Interviewer: A tryptophan, the only one in the target sequence, sits in a loop at this site on bacterial DNA topoisomerase I. The binder is a nanobody, and each chain is numbered sequentially.

The target sequence is: MSCPECKEGYLTERRSGRGKIFFGCNRYPDCKFAAWDRPLAEPCPTCASPYLLQKFSKRDGPYVACPNKECDYRREITEQPGGPGGSPEASSAA

The starting nanobody is: QVQLQESGGGLVQAGGSLRLSCAKSGRTDGLVAMGWFRQAPGKEREFVAAIFVDDGGTNYADSVKGRFTILRDKGMNTAYLQMNSLEPEDTAVYYCAAAYISDYYNRIIEFWGQGTQVTVSS

Predicted structure:
């Protein structure tokens, strides 16, 4: 994936000091983009962000969120088998 | 609460060598790389070298390639800069840096030491 910040570099997977994987621009230190979550080359439908983040929740599984901290955009896959019989994610809180 | 302490600076004649050391304390979680920057009087701080925690890969400024070598210990708590074939233009305050991922900004943020003076006389 092209780096969403500089658009000249590309993202590589690297490991941090405790071994956790992150996604960083290959042009460091000229470009300092780095994220714990995998970036997606998909623009946010709510704000101007040129990318979204692929995230995971123990409760709901994989989802997509905007990296812009002023934006609340989030896309989850929620199974709702029926109206009255279904319970949303609140019952699965640990 | 990452703290960095440089040592090994001093006065050396042109053509000489010095080895700088940097001891890091504080967290390792999120550490990406350690590196060195320098600032000569009246100039902006410039990149010198970096070494990555995951594979030991290195990156150097063109002005120091072939003369400087960045090294690390296995715990990535100490980084070294071996400086050979020193020139008067290498005179600067040398700063150690530790680079961490900021989850809040999706970028790398650097912590800096106080610096150590290197002076190369002709």
């Amino acid at each position: 994936m092209s780096c969403p910040e500089c658009k000249e570099g590309y993202l590589t997977e690297r490991r941090s000091g405790r071994g956790k994987i992150f996604f960083g621009c290959n042009r460091y230190p000229d470009c300092k983009f780095a994220a714990w979550d995998r970036p997606l080359a998909e623009p946010c439908p709510t704000c101007a962000s040129p990318y979204l983040l692929q995230k995971f929740s123990k409760r709901d599984g994989p989802y997509v969120a905007c990296p812009n901290k002023e934006c609340d955009y989030r896309r989850e896959i929620t199974e709702q088998p029926g109206g009255p019989g279904g319970s949303p994610e609140a019952s699965s809180a640990a | 609460q990452v703290q960095l302490q440089e040592s090994g600076g001093g006065l050396v004649q042109a053509g000489g060598s010095l080895r700088l050391s940097c001891a890091k304390s504080g967290r390792t979680d999120g550490l990406v790389a350690m590196g060195w920057f320098r600032q000569a009087p009246g100039k902006e701080r410039e990149f010198v070298a970096a070494i990555f925690v995951d594979d030991g890969g290195t990156n150097y400024a063109d002005s120091v390639k072939g003369r400087f070598t960045i090294l690390r210990d296995k715990g990535m708590n100490t980084a070294y800069l071996q400086m050979n074939s020193l020139e008067p233009e290498d005179t600067a305050v040398y700063y150690c840096a530790a680079a961490y991922i900021s989850d809040y900004y999706n970028r790398i943020i650097e912590f800096w030491g106080q610096g150590t003076q290197v002076t190369v006389s002709s």

How do they meet?

Designer: Every structure and every effect on binding here is computed, not measured. The binder's CDR3 loop lies across target Phe22, Ala34 and Trp36, with salt bridges to Glu5 and Lys32. CDR2 faces target Arg14 and Tyr28, while CDR1 meets Gly17 and Arg18. This design is our baseline until a candidate outranks it.

Interviewer: What happens with Asp54Asn + Asn106Gln?

Designer: The pair ranks lower. In CDR3, Gln106 reaches further, adding target Phe33, Tyr51 and Leu53. In CDR2, however, positions 54 and 55 both lose their salt bridges to target Arg14, which may outweigh that gain.

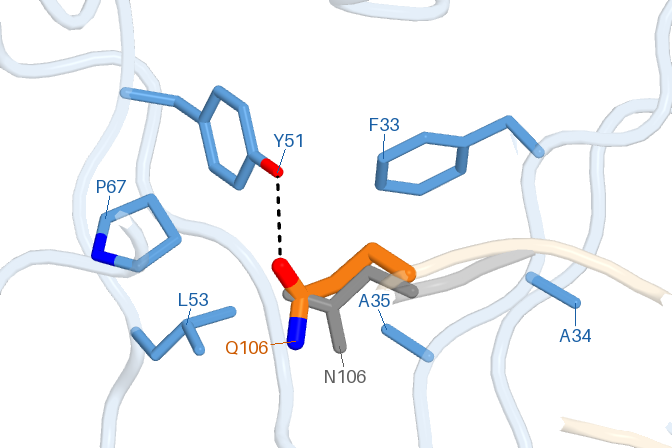
Asn106Gln is shown near target Phe33, Tyr51 and Leu53, with the old side chain gray, the new one orange and target residues blue. Here and below, any dashes link polar atoms that lie close in one sampled model; the text follows the consensus of the predictions, so the two can differ.

Interviewer: And Asn59Trp + Arg107Met?

Designer: That candidate ranks far lower. In the baseline, Asn59 hydrogen-bonds to the backbone of target Tyr28, and Arg107 pairs with target Glu5. Hydrophobic replacements may suit these polar partners poorly, but the variant cannot be placed reliably.

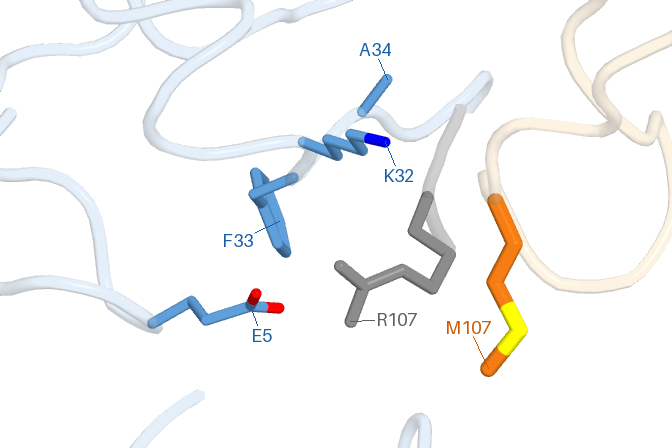
Arg107Met is overlaid on the baseline pose beside target Glu5 and Lys32.

Interviewer: How does Phe52Arg fare?

Designer: It is computed to be unfavorable. The CDR2 phenyl ring rests against target Arg14 and Tyr28. Putting a positive charge beside that arginine plausibly causes repulsion, though the new arrangement is uncertain.

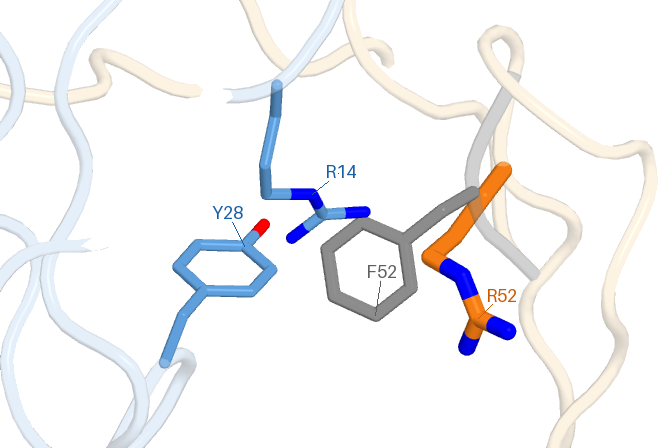
Phe52Arg appears with target Arg14 and Tyr28.

Interviewer: What about Phe52Tyr + Tyr104Trp?

Designer: They rank about level with the baseline and are not kept. Tyr52 still meets target Arg14 but no longer Tyr28, and Trp104 in CDR3 only grazes target Lys69, where tyrosine lay against it. Together these aromatic swaps seem tolerated.

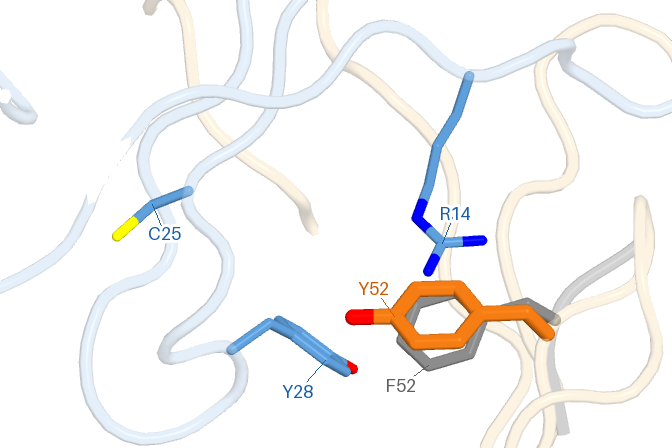
Phe52Tyr is drawn beside target Arg14, Cys25 and Tyr28.

Interviewer: And Gly30Leu + Asp103Trp?

Designer: The computed effect is roughly neutral, so the baseline stays. Leu30 in CDR1 settles against target Trp36, while position 103 in CDR3 largely lets go of it. New hydrogen bonds from binder Asp29 and Ser102 bring no evident net benefit.

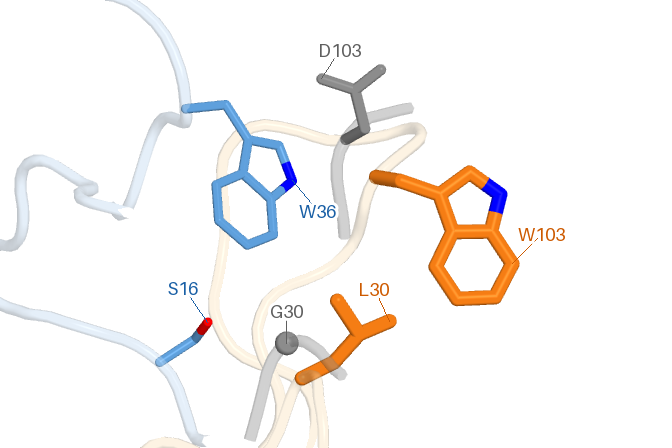
Gly30Leu + Asp103Trp is shown with target Ser16 and Trp36.

Interviewer: What does Asp54Asn + Ile101Met do?

Designer: It ranks higher and becomes the baseline. Met101 in CDR3 keeps isoleucine's contacts with target Phe22, Ala34 and Trp36 and adds Ala35, perhaps because a flexible, unbranched chain follows this hydrophobic surface more closely. Asn54 gives up the salt bridge to target Arg14 and moves its hydrogen bond from the backbone of Arg15 to that of Ser16. Binder Val32 and Met76 also pick up target Ser16 and Gly17, respectively. Neither edit can take the credit alone.

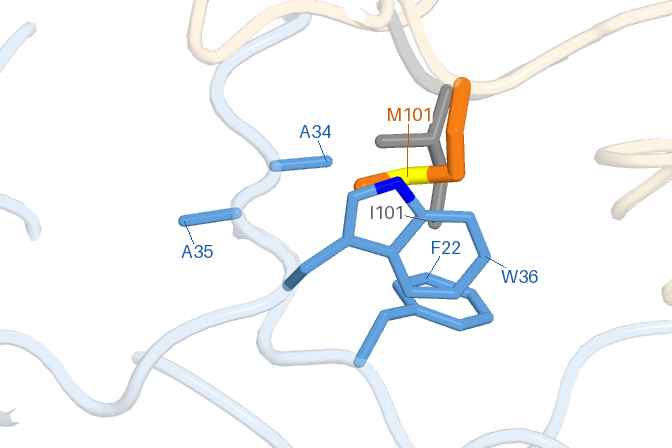
Ile101Met appears among target Phe22, Ala34, Ala35 and Trp36.

Interviewer: How about Ile108Leu?

Designer: The ranking hardly moves, and isoleucine stays. Both isomers lie against target Tyr28 and Ala34, and this CDR3 position's hydrogen bond to target Lys32 runs between backbones, so either side chain can serve.

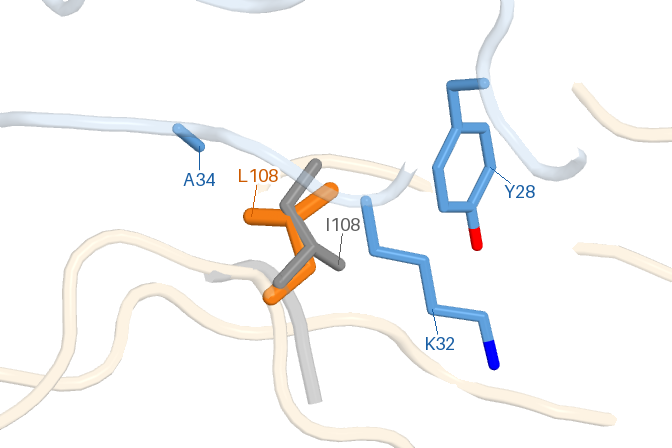
Ile108Leu is drawn with target Tyr28, Lys32 and Ala34.

Interviewer: What comes of Gly30Asn + Asp55Arg?

Designer: By the model, it is much less likely to bind. Gly30 only brushes target Trp36, whereas Asp55 supplies the baseline's salt bridge to target Arg14. Reversing that charge is the likelier cause, but there is no dependable structure to confirm it.

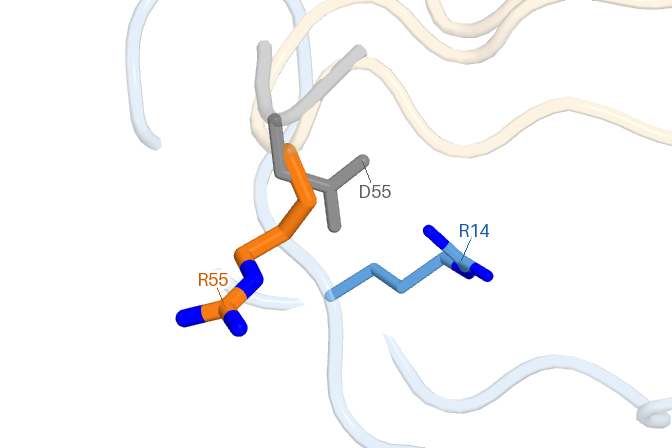
Asp55Arg is superimposed on the baseline pose near target Arg14.

Interviewer: And Asp55Thr + Gly57Arg?

Designer: This pair underperforms badly in silico. Threonine removes the same acid, and arginine adds positive charge where glycine was just within reach of target Arg14. The geometry is unresolved, but the charges appear mismatched.

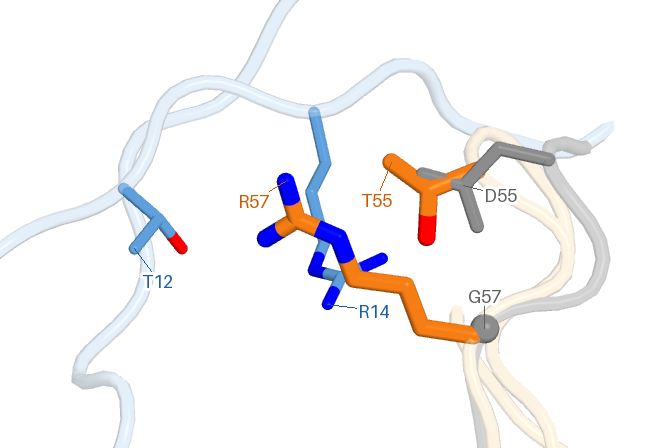
Asp55Thr + Gly57Arg is laid over the baseline pose beside target Thr12 and Arg14.

Interviewer: Where does Phe52His + Glu110Asn land?

Designer: It ranks far lower. Glu110 in CDR3 hydrogen-bonds to target Tyr28 and forms a salt bridge with Lys32, which a neutral asparagine cannot do. Histidine also makes the ring at 52 smaller and more polar. Either could matter, and no trustworthy pose emerges.

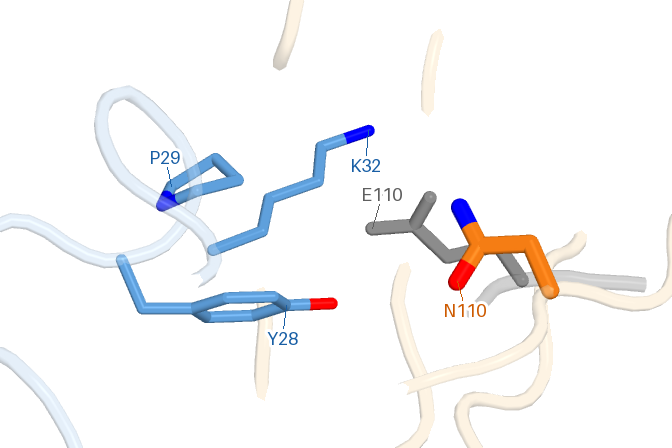
Glu110Asn is overlaid on the baseline pose with target Tyr28, Pro29 and Lys32.

Interviewer: What about Gly57Glu + Asn59Arg?

Designer: It outperforms the baseline in silico, and both edits carry forward. Glu57 forms a salt bridge with target Arg14, where glycine had no side chain to offer. Arg59 retains the hydrogen bond to the backbone of target Tyr28 but brings a like charge near Arg14. The neighboring binder acids may offset that, although the two edits are not separated.

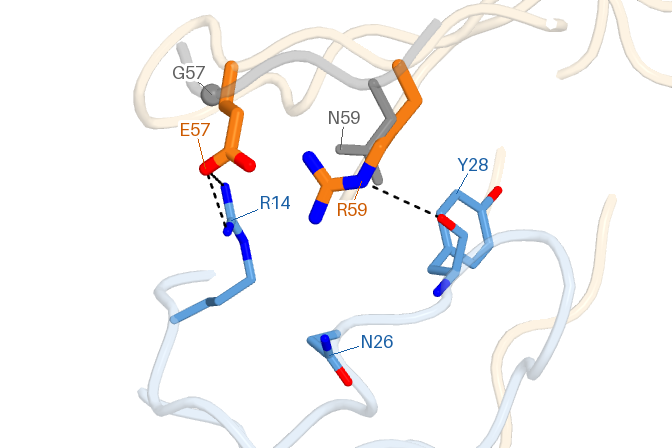
Gly57Glu + Asn59Arg is shown with target Arg14, Asn26 and Tyr28.

Interviewer: How does Met101Phe do?

Designer: It is computed to be strongly unfavorable. Phenylalanine touches the same target residues as methionine, so its own contacts do not explain the drop. Elsewhere, binder Val32, Met76 and Asn106 lose their packing against target Ser16, Gly17 and Ala35, suggesting that the rigid ring shifts how the nanobody sits.

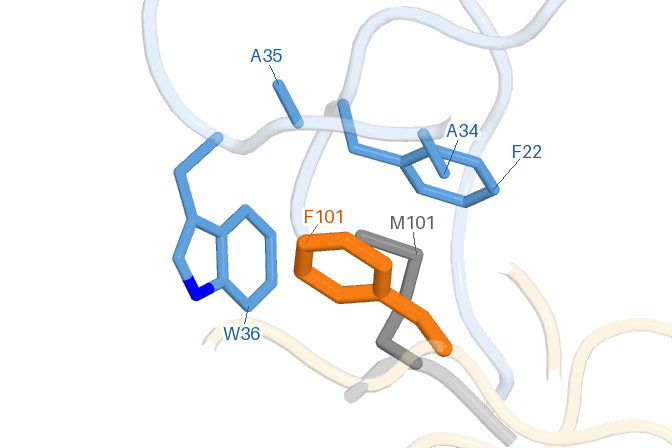
Met101Phe is drawn among target Phe22, Ala34, Ala35 and Trp36.

Interviewer: And Met101Phe + Arg107His?

Designer: That also ranks far lower. Position 101 loses target Phe22, while His107 gains a hydrogen bond to target Glu5 but drops the backbone bond to Ala34. Since Met101Phe alone is so costly, histidine's share is unclear.

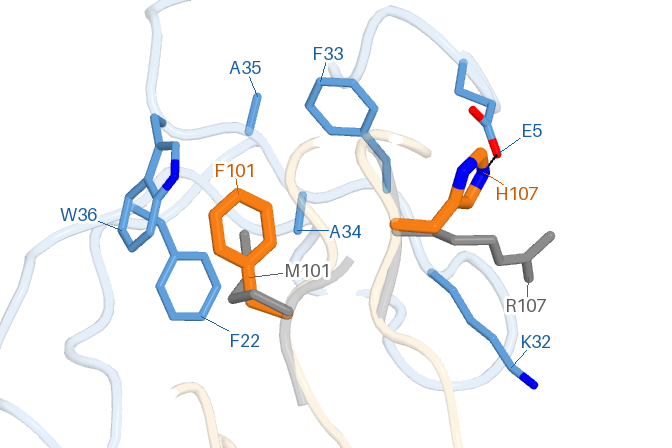
Met101Phe + Arg107His appears with target Glu5, Phe22, Lys32, Ala34 and Trp36.

Interviewer: What happens with Val32Ile + Asn54Asp?

Designer: The model makes it less likely to bind. Ile32 in CDR1 meets target Ser16 and Phe22, as valine does. Asp54 regains the salt bridge to target Arg14 and bonds to the backbone of Arg15 instead of Ser16. That switch or the extra bulk at 32 could be responsible, so an added salt bridge guarantees nothing.

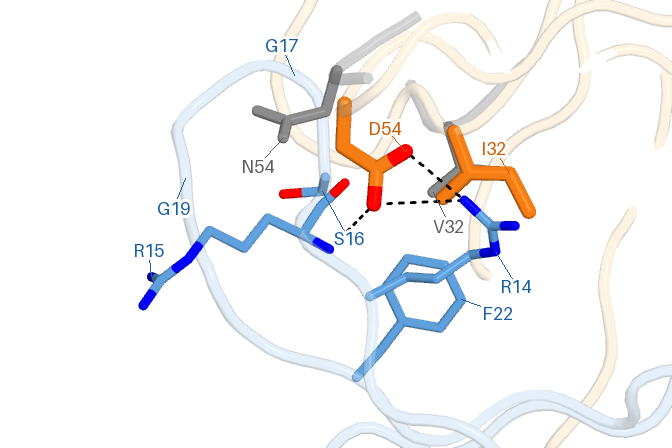
Val32Ile + Asn54Asp is shown near target Arg14, Arg15, Ser16 and Phe22.

Interviewer: And Asn54Pro?

Designer: It ranks lower. Proline still rests against target Arg15 but has no hydrogen-bond donor, and the bond to the backbone of target Ser16 disappears. That loss, or a stiffer loop, probably accounts for the result.

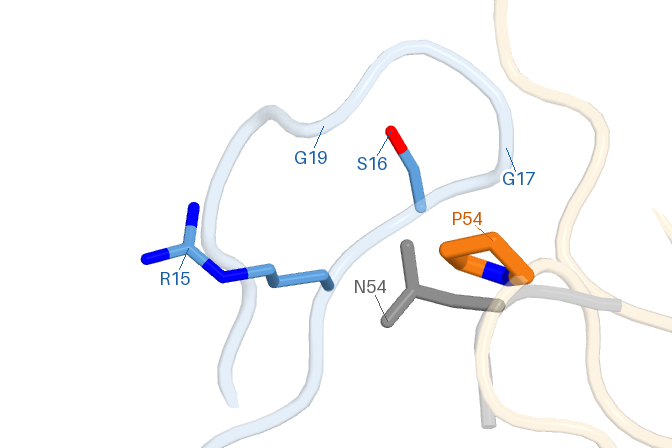
Asn54Pro is drawn beside target Arg15, Ser16 and Gly17.

Interviewer: How about Phe52Glu + Glu110Tyr?

Designer: The combination is computed to be highly unfavorable. It removes both the ring against target Arg14 and Tyr28 and the acid paired with target Lys32. A new acid near that arginine apparently cannot compensate, though the variant's placement is unknown.

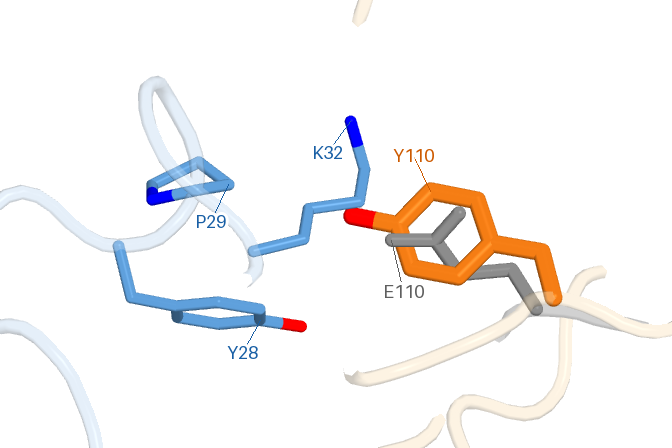
Glu110Tyr is superimposed on the baseline pose near target Tyr28, Pro29 and Lys32.

Interviewer: What does Gly30Leu + Met101Phe give?

Designer: It underperforms by a wide margin in silico. Leu30 again reaches target Trp36, but Phe101 loses target Phe22, and binder Val32 and Asn54 lose their contacts with target Ser16. The added leucine does not rescue the ring at 101.

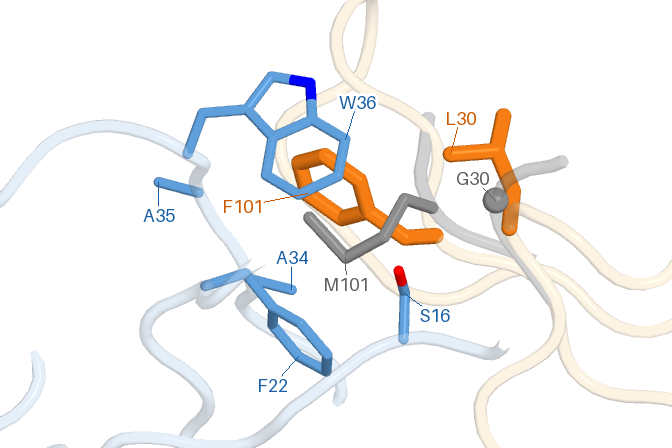
Gly30Leu + Met101Phe appears with target Ser16, Phe22 and Trp36.

Interviewer: And Asn106Gln by itself?

Designer: It ranks higher and is kept. Glutamine preserves the backbone bond to target Ala34 and the contact with Ala35. Its extra methylene seems to supply the reach to lie against target Phe33 and Leu53 and hydrogen-bond to Tyr51. The same edit ranks lower when paired with Asp54Asn in the starting design, so a losing pair can conceal an edit that helps in another setting.

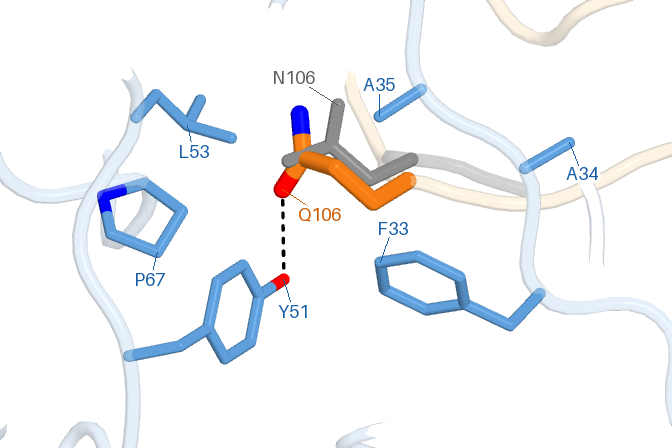
Asn106Gln is shown among target Phe33, Ala34, Ala35, Tyr51 and Leu53.

Interviewer: Which design is best overall?

Designer: The one carrying Asp54Asn + Gly57Glu + Asn59Arg + Ile101Met + Asn106Gln. It ranks far higher than the start, and its interface is predicted with confidence.

Its sequence is: QVQLQESGGGLVQAGGSLRLSCAKSGRTDGLVAMGWFRQAPGKEREFVAAIFVNDGETRYADSVKGRFTILRDKGMNTAYLQMNSLEPEDTAVYYCAAAYMSDYYQRIIEFWGQGTQVTVSS

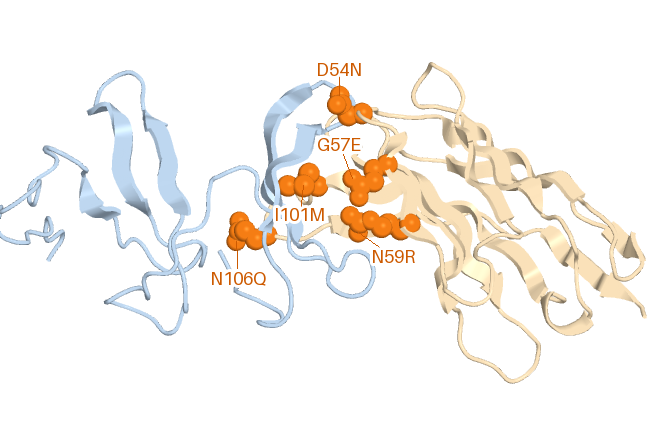
The whole final complex shows the target in pale blue and the binder in pale orange, with side chains that differ from the start as orange spheres.

Interviewer: What does this target want from a binder?

Designer: In CDR2, the predictions favor acids at 55 and 57 around target Arg14, a phenyl-type ring at 52, and asparagine at 54 bonding to the target backbone. Arginine at 59 is accommodated alongside Glu57.

In CDR3, they favor a flexible hydrophobic chain at 101 against target Phe22 and Trp36, and a long amide at 106 reaching target Tyr51. Isoleucine or leucine serves at 108. Binder Arg107 and Glu110 seem worth keeping opposite target Glu5 and Lys32, though that evidence comes from paired edits.

They argue against phenylalanine at 101, proline at 54 and arginine at 52. Less certainly, they also disfavor arginine at 55 or 57, where the target already presents a positive charge.